An arginine on one of the target's helices stood out at the binding site: it offered a charged, hydrogen-bonding tip directly beside a patch of leucines. The target was a hemerythrin HHE cation binding domain-containing protein from Actinocorallia, and the binder was a nanobody of 121 residues. All structures and outcomes described here were computed, and none was measured.

Target sequence: MTSEIRPPAVRPRTAGQPEADLTTFAIIHRAMRGEARRLAALTAEQGDLPFPAEREAALQRHLDHLLHEIHSHHAREDAIVWPVLVASAGAAIDLGPLTEDHAAIDPCLDRIRATRGVARATALADLRDLLDEHITEEEASVFPVLRRYVSKDDWDRCEKEIAKGPFGQMKWVVPLIAAYSTPPELAHLLKEAGPVMRLILRLTRPSFTRLSRAVYGA

Starting nanobody, numbered sequentially along the chain: EVQLVESGGGLVQAGGSLRLSCAASGFTYIILGIDWYRQAPGKQRVVVASILSDGDTDYSNSVKGRFTISRDNAKNTVYLQMNSLKPEDTAVYYCAAYEYDSEGFTVTDYWGQGTQVTVSS

A model of the two together, with the target as the first chain:
């Protein structure tokens, strides 16, 4: 979490204002859970047998992106989304349990980075379970409050702040979002994000596809 | 101001080789990537090769295995090595660059003037 990150100034949503559009938020959640599940399964199947060197290198590149995104996701929730919720919804929400969940996730990410073989598989299975439980609770408690109290305009400003980051990570995240989108969801996101995101997706999707194939075998 | 200058086009017999160059200058922000496009007479402009800022490359199926895109960072130049040329490769070839402003979340595309490649049978 950096001290430069500041939530936008917001006001509680009024009845005439459109609701926050949570499409990207939901898809990122789906992607993190999905990749954690896939990697837990892959590494459990391999056990203590080493992956071939090229595949292990691809796996590490993919993990670096995933673990960075999981950490950044909950750091941006703590730094941007939670303050916006408090400013808009006040006492309508208790974020304490969710913030505690965030603190439990980081040690798991550290174990994944530090281990190989069965230890890494165990840490990935723990991450899968933590994310499943955390994201289920978060979507049940936070999404209705966001829709009710945070206007679309205010939420769009939050998402602009959340999206800031280096191209190296965007190169992985944008095609990941596309991969976990249904066709109607992807059409919606590309329409809302405009020609810049369509270009970024076109540029980055081939390399992401090659990385994913190298990790998962097809 | 951003400038892209292509060179290296010309007339070559089928089976021959050419190397195109795209010299780039004047960028303020990060370049996401550089594409080579081609436009055959009466056809739409299509991408044939791409190189990203991290060096990753991609190719259209029609040129895969025959063309190689590369970059010389010291010269700010991207090359397209075209081997085993066919008459179907006859086109005006353009380089395009994409400058990313992370503060504004904007991408600006820049295009060269094009260089003619003609492959005789």

That arginine, Arg202, formed a salt bridge with the binder's Asp35 and hydrogen bonds with its Tyr37 and Tyr98. Nearby, the target presented a nonpolar surface that included Phe167, Met170, Leu199 and Leu203, covered mainly by the binding loops CDR1 and CDR3. Its Lys171 and Arg210 paired with aspartates in CDR2. Each trial mutated the current lead, meaning the best design up to that point.

## Trial 1: Leu32Tyr

Leu32 in CDR1 rested against the target's Phe167 and Leu203. The predicted effect of replacing it with tyrosine was to reduce binding greatly. The variant could not be placed reliably on the target, perhaps because a long ring with a polar tip did not fit between these nonpolar side chains.

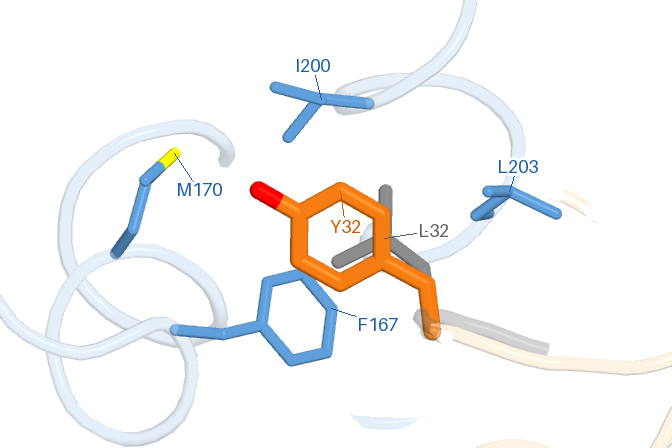
Leu32Tyr laid onto the earlier design's pose, with the old side chain gray, the new one orange, and target residues Phe167, Met170, Ile200 and Leu203 blue. Only one of the repeated predictions is pictured each time, with dashes for its possible hydrogen bonds; the description keeps to bonds found in a majority of the models.

## Trial 2: Ile30Glu and Gly33Ala

Neither Ile30 nor Gly33, both in CDR1, touched the target consistently. The double mutant was flagged as probably tighter and became the current lead. Glu30 only grazed the target's Phe167, while Ala33 settled against its Leu203. The added methyl group may have filled a small gap, although neither mutation was tested alone.

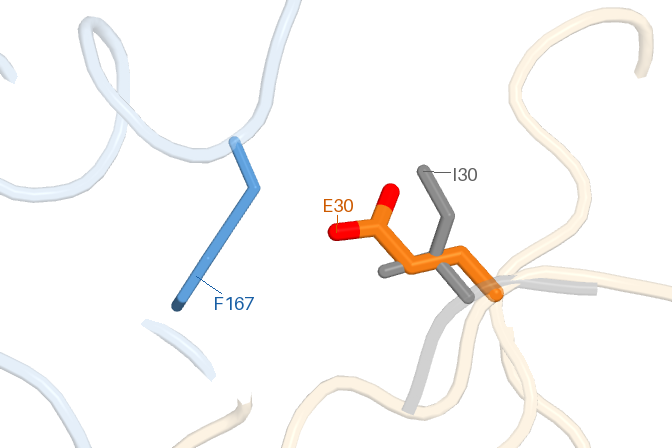
Ile30Glu beside the target's Phe167.

## Trial 3: Asp58Tyr and Gly104Trp

Asp58 in CDR2 lay against the target's Pro206 and formed a salt bridge with its Arg210, whereas Gly104 in CDR3 had no regular partner. With both made aromatic, the nanobody was predicted to bind far more loosely. No dependable binding geometry emerged. Loss of the charge pair, or strain from replacing a flexible glycine, could have been responsible.

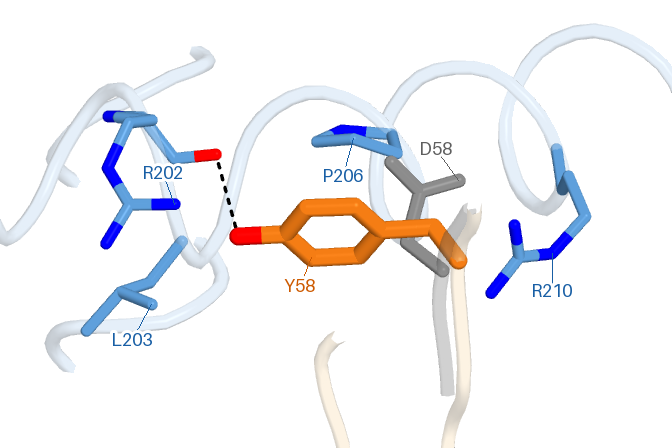
Asp58Tyr with target residues Arg202, Leu203, Pro206 and Arg210.

## Trial 4: Phe105Tyr

In the current lead, Phe105 of CDR3 contacted the target's Ala163, Val196 and Met197. What tyrosine did to predicted binding was improve it, and the mutation was carried forward. The ring kept Ala163 and Val196 but now met the target's Met170 in place of Met197. The hydroxyl showed no hydrogen bond to the target, so the gain may have come from a better-seated ring.

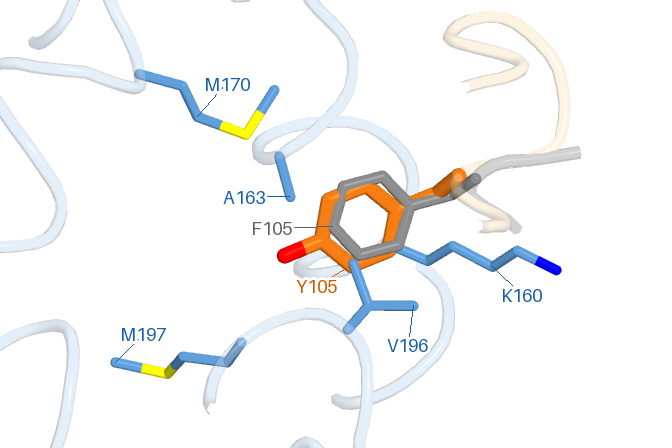
Phe105Tyr among target residues Lys160, Ala163, Met170, Val196 and Met197.

## Trial 5: Tyr98Phe and Tyr100Asn

In CDR3, Tyr98 covered the target's Leu199 and Leu203 and hydrogen-bonded to Arg202, while Tyr100 touched the target's Met170 and hydrogen-bonded to the backbone of Gly165. The double mutant was rated as probably much looser than the current lead. Its placement was uncertain. Phenylalanine lacks the hydroxyl and asparagine lacks the ring and its reach, so either change could have done the damage.

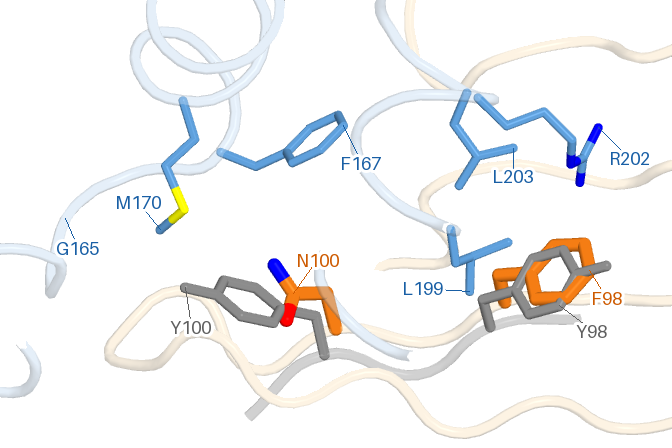
Tyr98Phe and Tyr100Asn with target residues Gly165, Phe167, Met170, Leu199, Arg202 and Leu203.

## Trial 6: Tyr100Val

Here Tyr100, the partner of the target's Gly165 and Met170, was changed alone. Once valine was in place, the modelled nanobody bound much more loosely. Val100 made no lasting contact, and the binder's Glu103 lost hydrogen bonds to the target's Ser3 and Lys164, although Tyr105 gained packing against that lysine and a hydrogen bond to its backbone. Valine was probably too short to reach the surface, and the surrounding loop apparently readjusted.

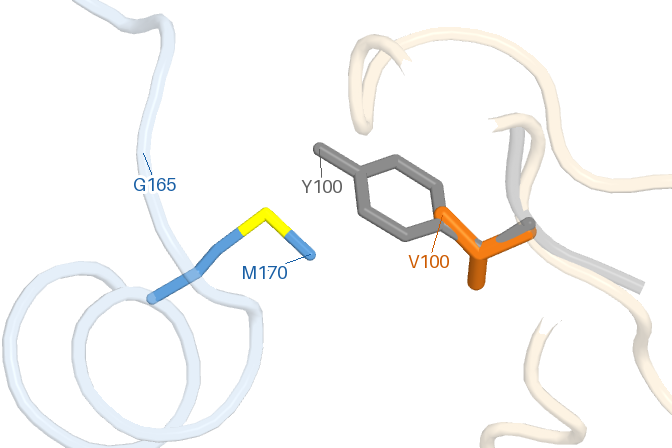
Tyr100Val beside the target's Gly165 and Met170.

## Trial 7: Thr57Arg and Asp58Pro

Both CDR2 residues held the target's Arg210, Thr57 through a backbone hydrogen bond and Asp58 through a salt bridge, and Asp58 also touched Pro206. Together the mutations sharply reduced predicted binding. The model gave no trustworthy arrangement of the complex. Removing an acid and adding a base near Arg210 plausibly turned attraction into repulsion, and proline may also have distorted the backbone.

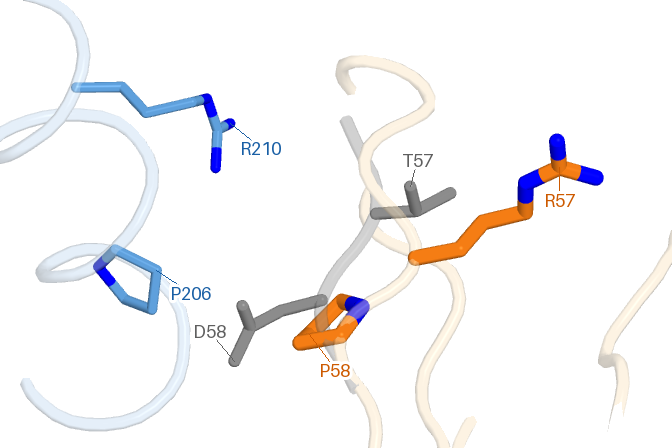
Thr57Arg and Asp58Pro with the target's Pro206 and Arg210.

## Trial 8: Ala33Phe

Ala33 in CDR1 set its methyl group against the target's Leu203. The phenylalanine variant was flagged as probably far looser than the current lead. It found no convincing position on the target, which suggested that a space able to take glycine or alanine was too small for a ring.

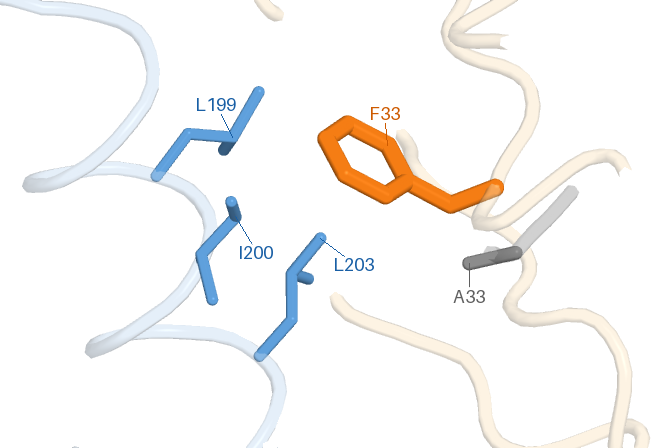
Ala33Phe with target residues Leu199, Ile200 and Leu203.

## Trial 9: Leu32Asp

Leu32 still lay against the target's Phe167 and Leu203. With aspartate there, the nanobody was expected to bind far more loosely. The new contacts could not be assigned with confidence. Burying a carboxylate among nonpolar groups strips away its water without supplying a partner, a likely cost here.

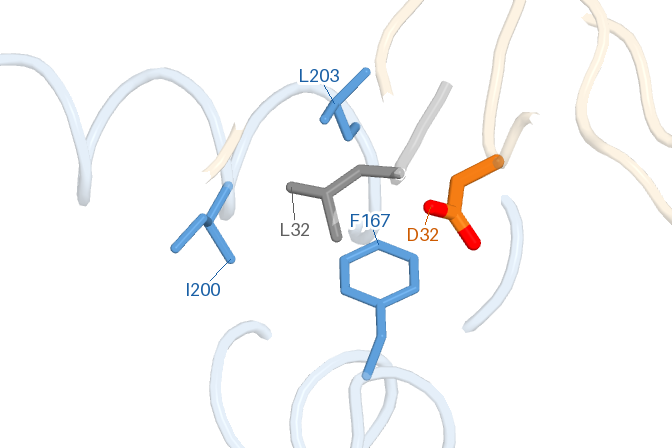
Leu32Asp with target residues Phe167, Ile200 and Leu203.

## Trial 10: Tyr98Ala

Tyr98 spanned two kinds of target surface, with its ring on Leu199 and Leu203 and its hydroxyl at Arg202. The computed effect of cutting it back to alanine was a large reduction in binding. No well-defined complex resulted. The tyrosine therefore appeared important in its own right, although the contributions of ring and hydroxyl were not separated.

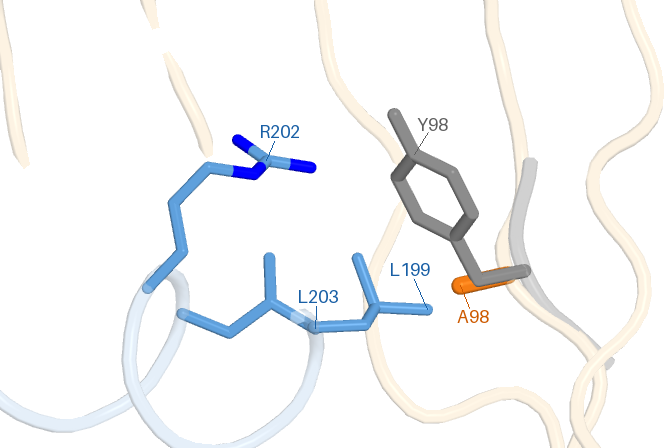
Tyr98Ala with target residues Leu199, Arg202 and Leu203.

## Trial 11: Asp56Gly and Tyr100Pro

Asp56 in CDR2 paired with the target's Lys171 and touched Ser207, while Tyr100 engaged the target's Gly165 and Met170. This variant was judged likely to be much looser than the current lead. Its binding mode was unresolved. Given the valine result, losing Tyr100 may have been enough, and the cost of removing Asp56 remained unknown.

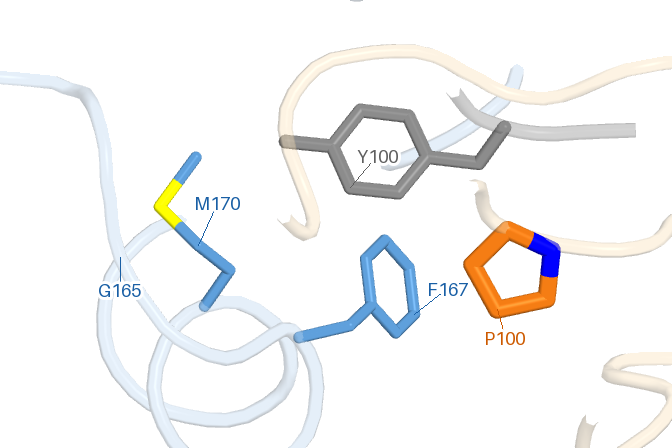
Tyr100Pro with target residues Gly165, Phe167 and Met170.

## Trial 12: Leu32Ile

Leu32, in contact with the target's Phe167 and Leu203, was exchanged for its isomer. With isoleucine, the nanobody was predicted to bind far more tightly, and this design became the current lead. Ile32 retained only Phe167, and the binder's Leu52 lost its own contact with that ring, so the contacts did not explain the gain. Branching nearer the backbone may have steadied CDR1 while preserving the size and nonpolar character that tyrosine and aspartate had altered.

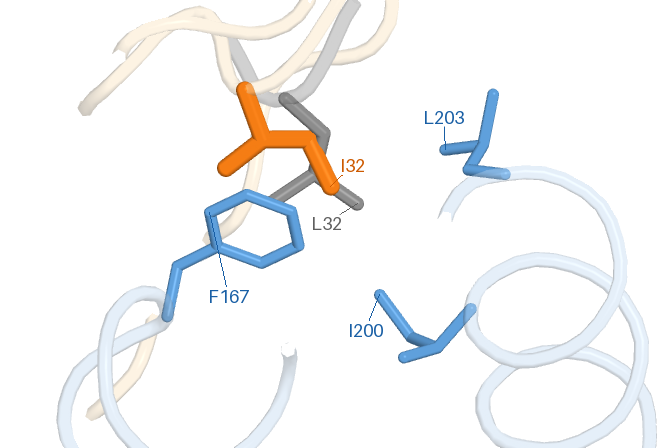
Leu32Ile with target residues Phe167, Ile200 and Leu203.

## Trial 13: Glu30Ile and Asp56Leu

Glu30, which brushed the target's Phe167, reverted to isoleucine, and Asp56, the partner of the target's Lys171 and Ser207, became leucine. The effect was a steep fall in predicted binding. The nanobody shifted, leaving Ile30 without a stable contact and Leu56 against the target's Pro206. The binder's Leu52 and Asp54 no longer rested on Lys171, and its Thr57 lost the hydrogen bond to Arg210. New contacts from Ser50 to the target's Arg202 and from Tyr105 to its Gly165 did not compensate. Losses clustered in CDR2 pointed toward the missing aspartate, without isolating it.

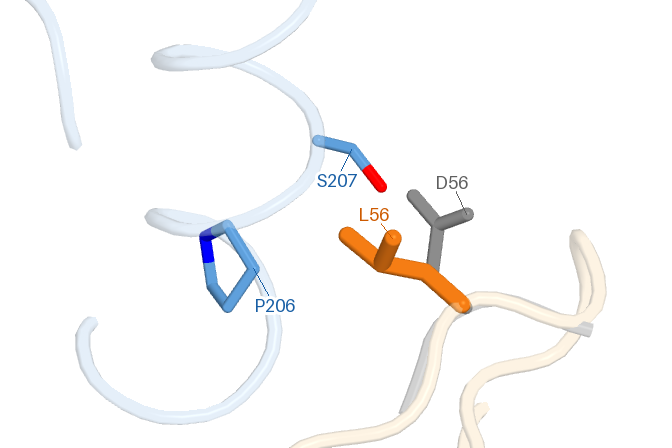
Asp56Leu near the target's Pro206 and Ser207, with the old binder laid onto the new pose.

## Trial 14: Asp58Phe and Tyr100Val

Asp58 engaged the target's Pro206 and Arg210, and Tyr100 now touched its Phe167 as well as Gly165 and Met170. The pair of mutations was flagged as probably giving a far looser complex. The nanobody adopted a different orientation, with Phe58 on the target's Lys164, Gly165 and Pro166, and Val100 on its Leu203. Removing anchors from two loops probably left too little to hold the original arrangement.

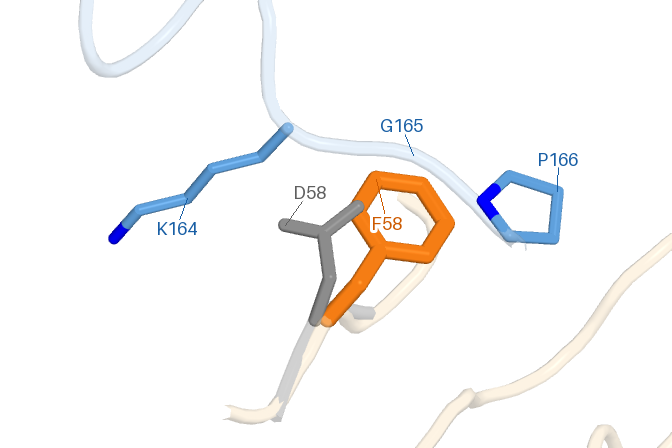
Asp58Phe near the target's Lys164, Gly165 and Pro166, with the old binder laid onto the new pose.

## Trial 15: Asp58Tyr

Asp58, which met the target's Pro206 and Arg210, was this time replaced alone. Once it became tyrosine, the modelled nanobody bound more loosely. Tyr58 kept the proline contact but lost the salt bridge, suggesting that the charge mattered. The drop was milder than in trial 3, hinting that Gly104Trp had added to that loss, although the current lead had changed in between.

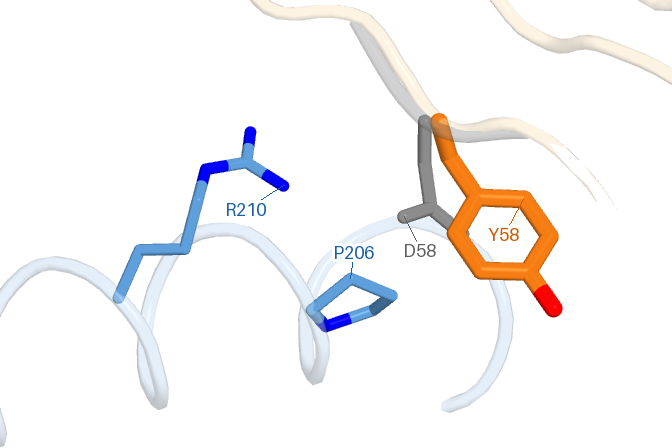
Asp58Tyr beside the target's Pro206 and Arg210.

## Trial 16: Tyr105Leu

Tyr105 by now contacted the target's Lys160, Ala163, Lys164, Met170 and Val196. What leucine did to predicted binding was essentially nothing, and tyrosine was retained. Leu105 kept Lys160, Ala163 and Lys164, while the binder's Glu103 traded its backbone hydrogen bond with Lys164 for a salt bridge. That exchange may have offset the lost packing.

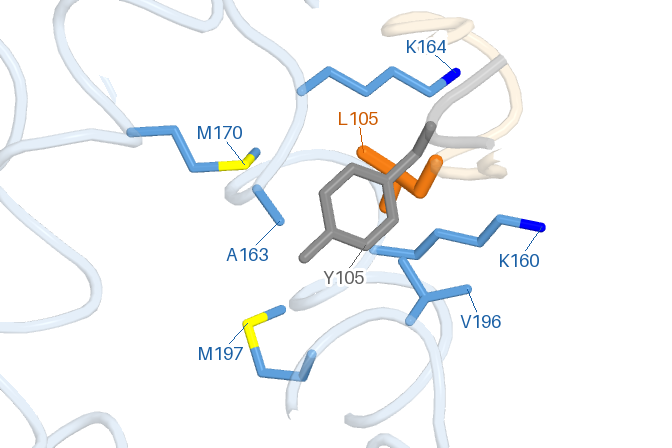
Tyr105Leu among target residues Lys160, Ala163, Lys164, Met170, Val196 and Met197.

## The preferred design and its interface

The best design overall came from trial 12. It carried Ile30Glu, Leu32Ile, Gly33Ala and Phe105Tyr, and was predicted to bind far better than the start, with a confidently modelled interface.

Final sequence: EVQLVESGGGLVQAGGSLRLSCAASGFTYEIIAIDWYRQAPGKQRVVVASILSDGDTDYSNSVKGRFTISRDNAKNTVYLQMNSLKPEDTAVYYCAAYEYDSEGYTVTDYWGQGTQVTVSS

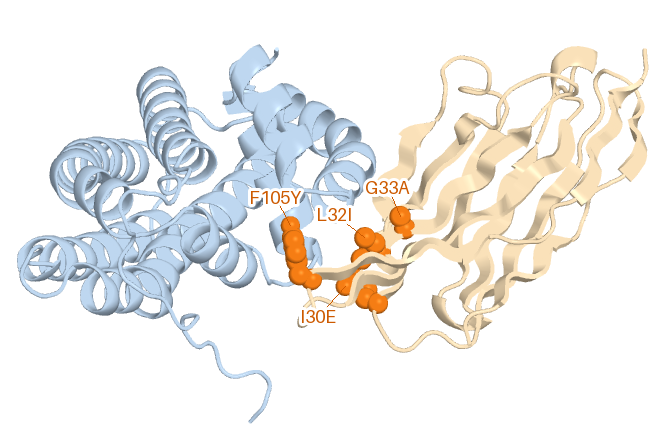
The final complex, with the target pale blue, the binder pale orange, and side chains that differ from the start as orange spheres.

On the target's nonpolar surface, the predictions favored closely fitted binder side chains: isoleucine at position 32 against Phe167, and a small residue at 33 against Leu203, where alanine helped in combination with Glu30. They favored tyrosines at 98 and 100, each joining ring packing to a hydrogen bond, with the target's Arg202 and Gly165 respectively. Position 105 was more tolerant, with tyrosine preferred to phenylalanine and leucine about equal to tyrosine.

Opposite the target's basic residues, the predictions favored acids, most clearly Asp58 facing Arg210 and less certainly Asp56 facing Lys171. The binder's Asp35 and Tyr37 at Arg202, and its Leu52 and Asp54 at Lys171, also formed part of the modelled interface but were never varied. The changes to avoid, by these predictions, were a bulky ring at 32 or 33, an acid at 32, smaller residues in place of Tyr98 or Tyr100, and loss of negative charge from CDR2.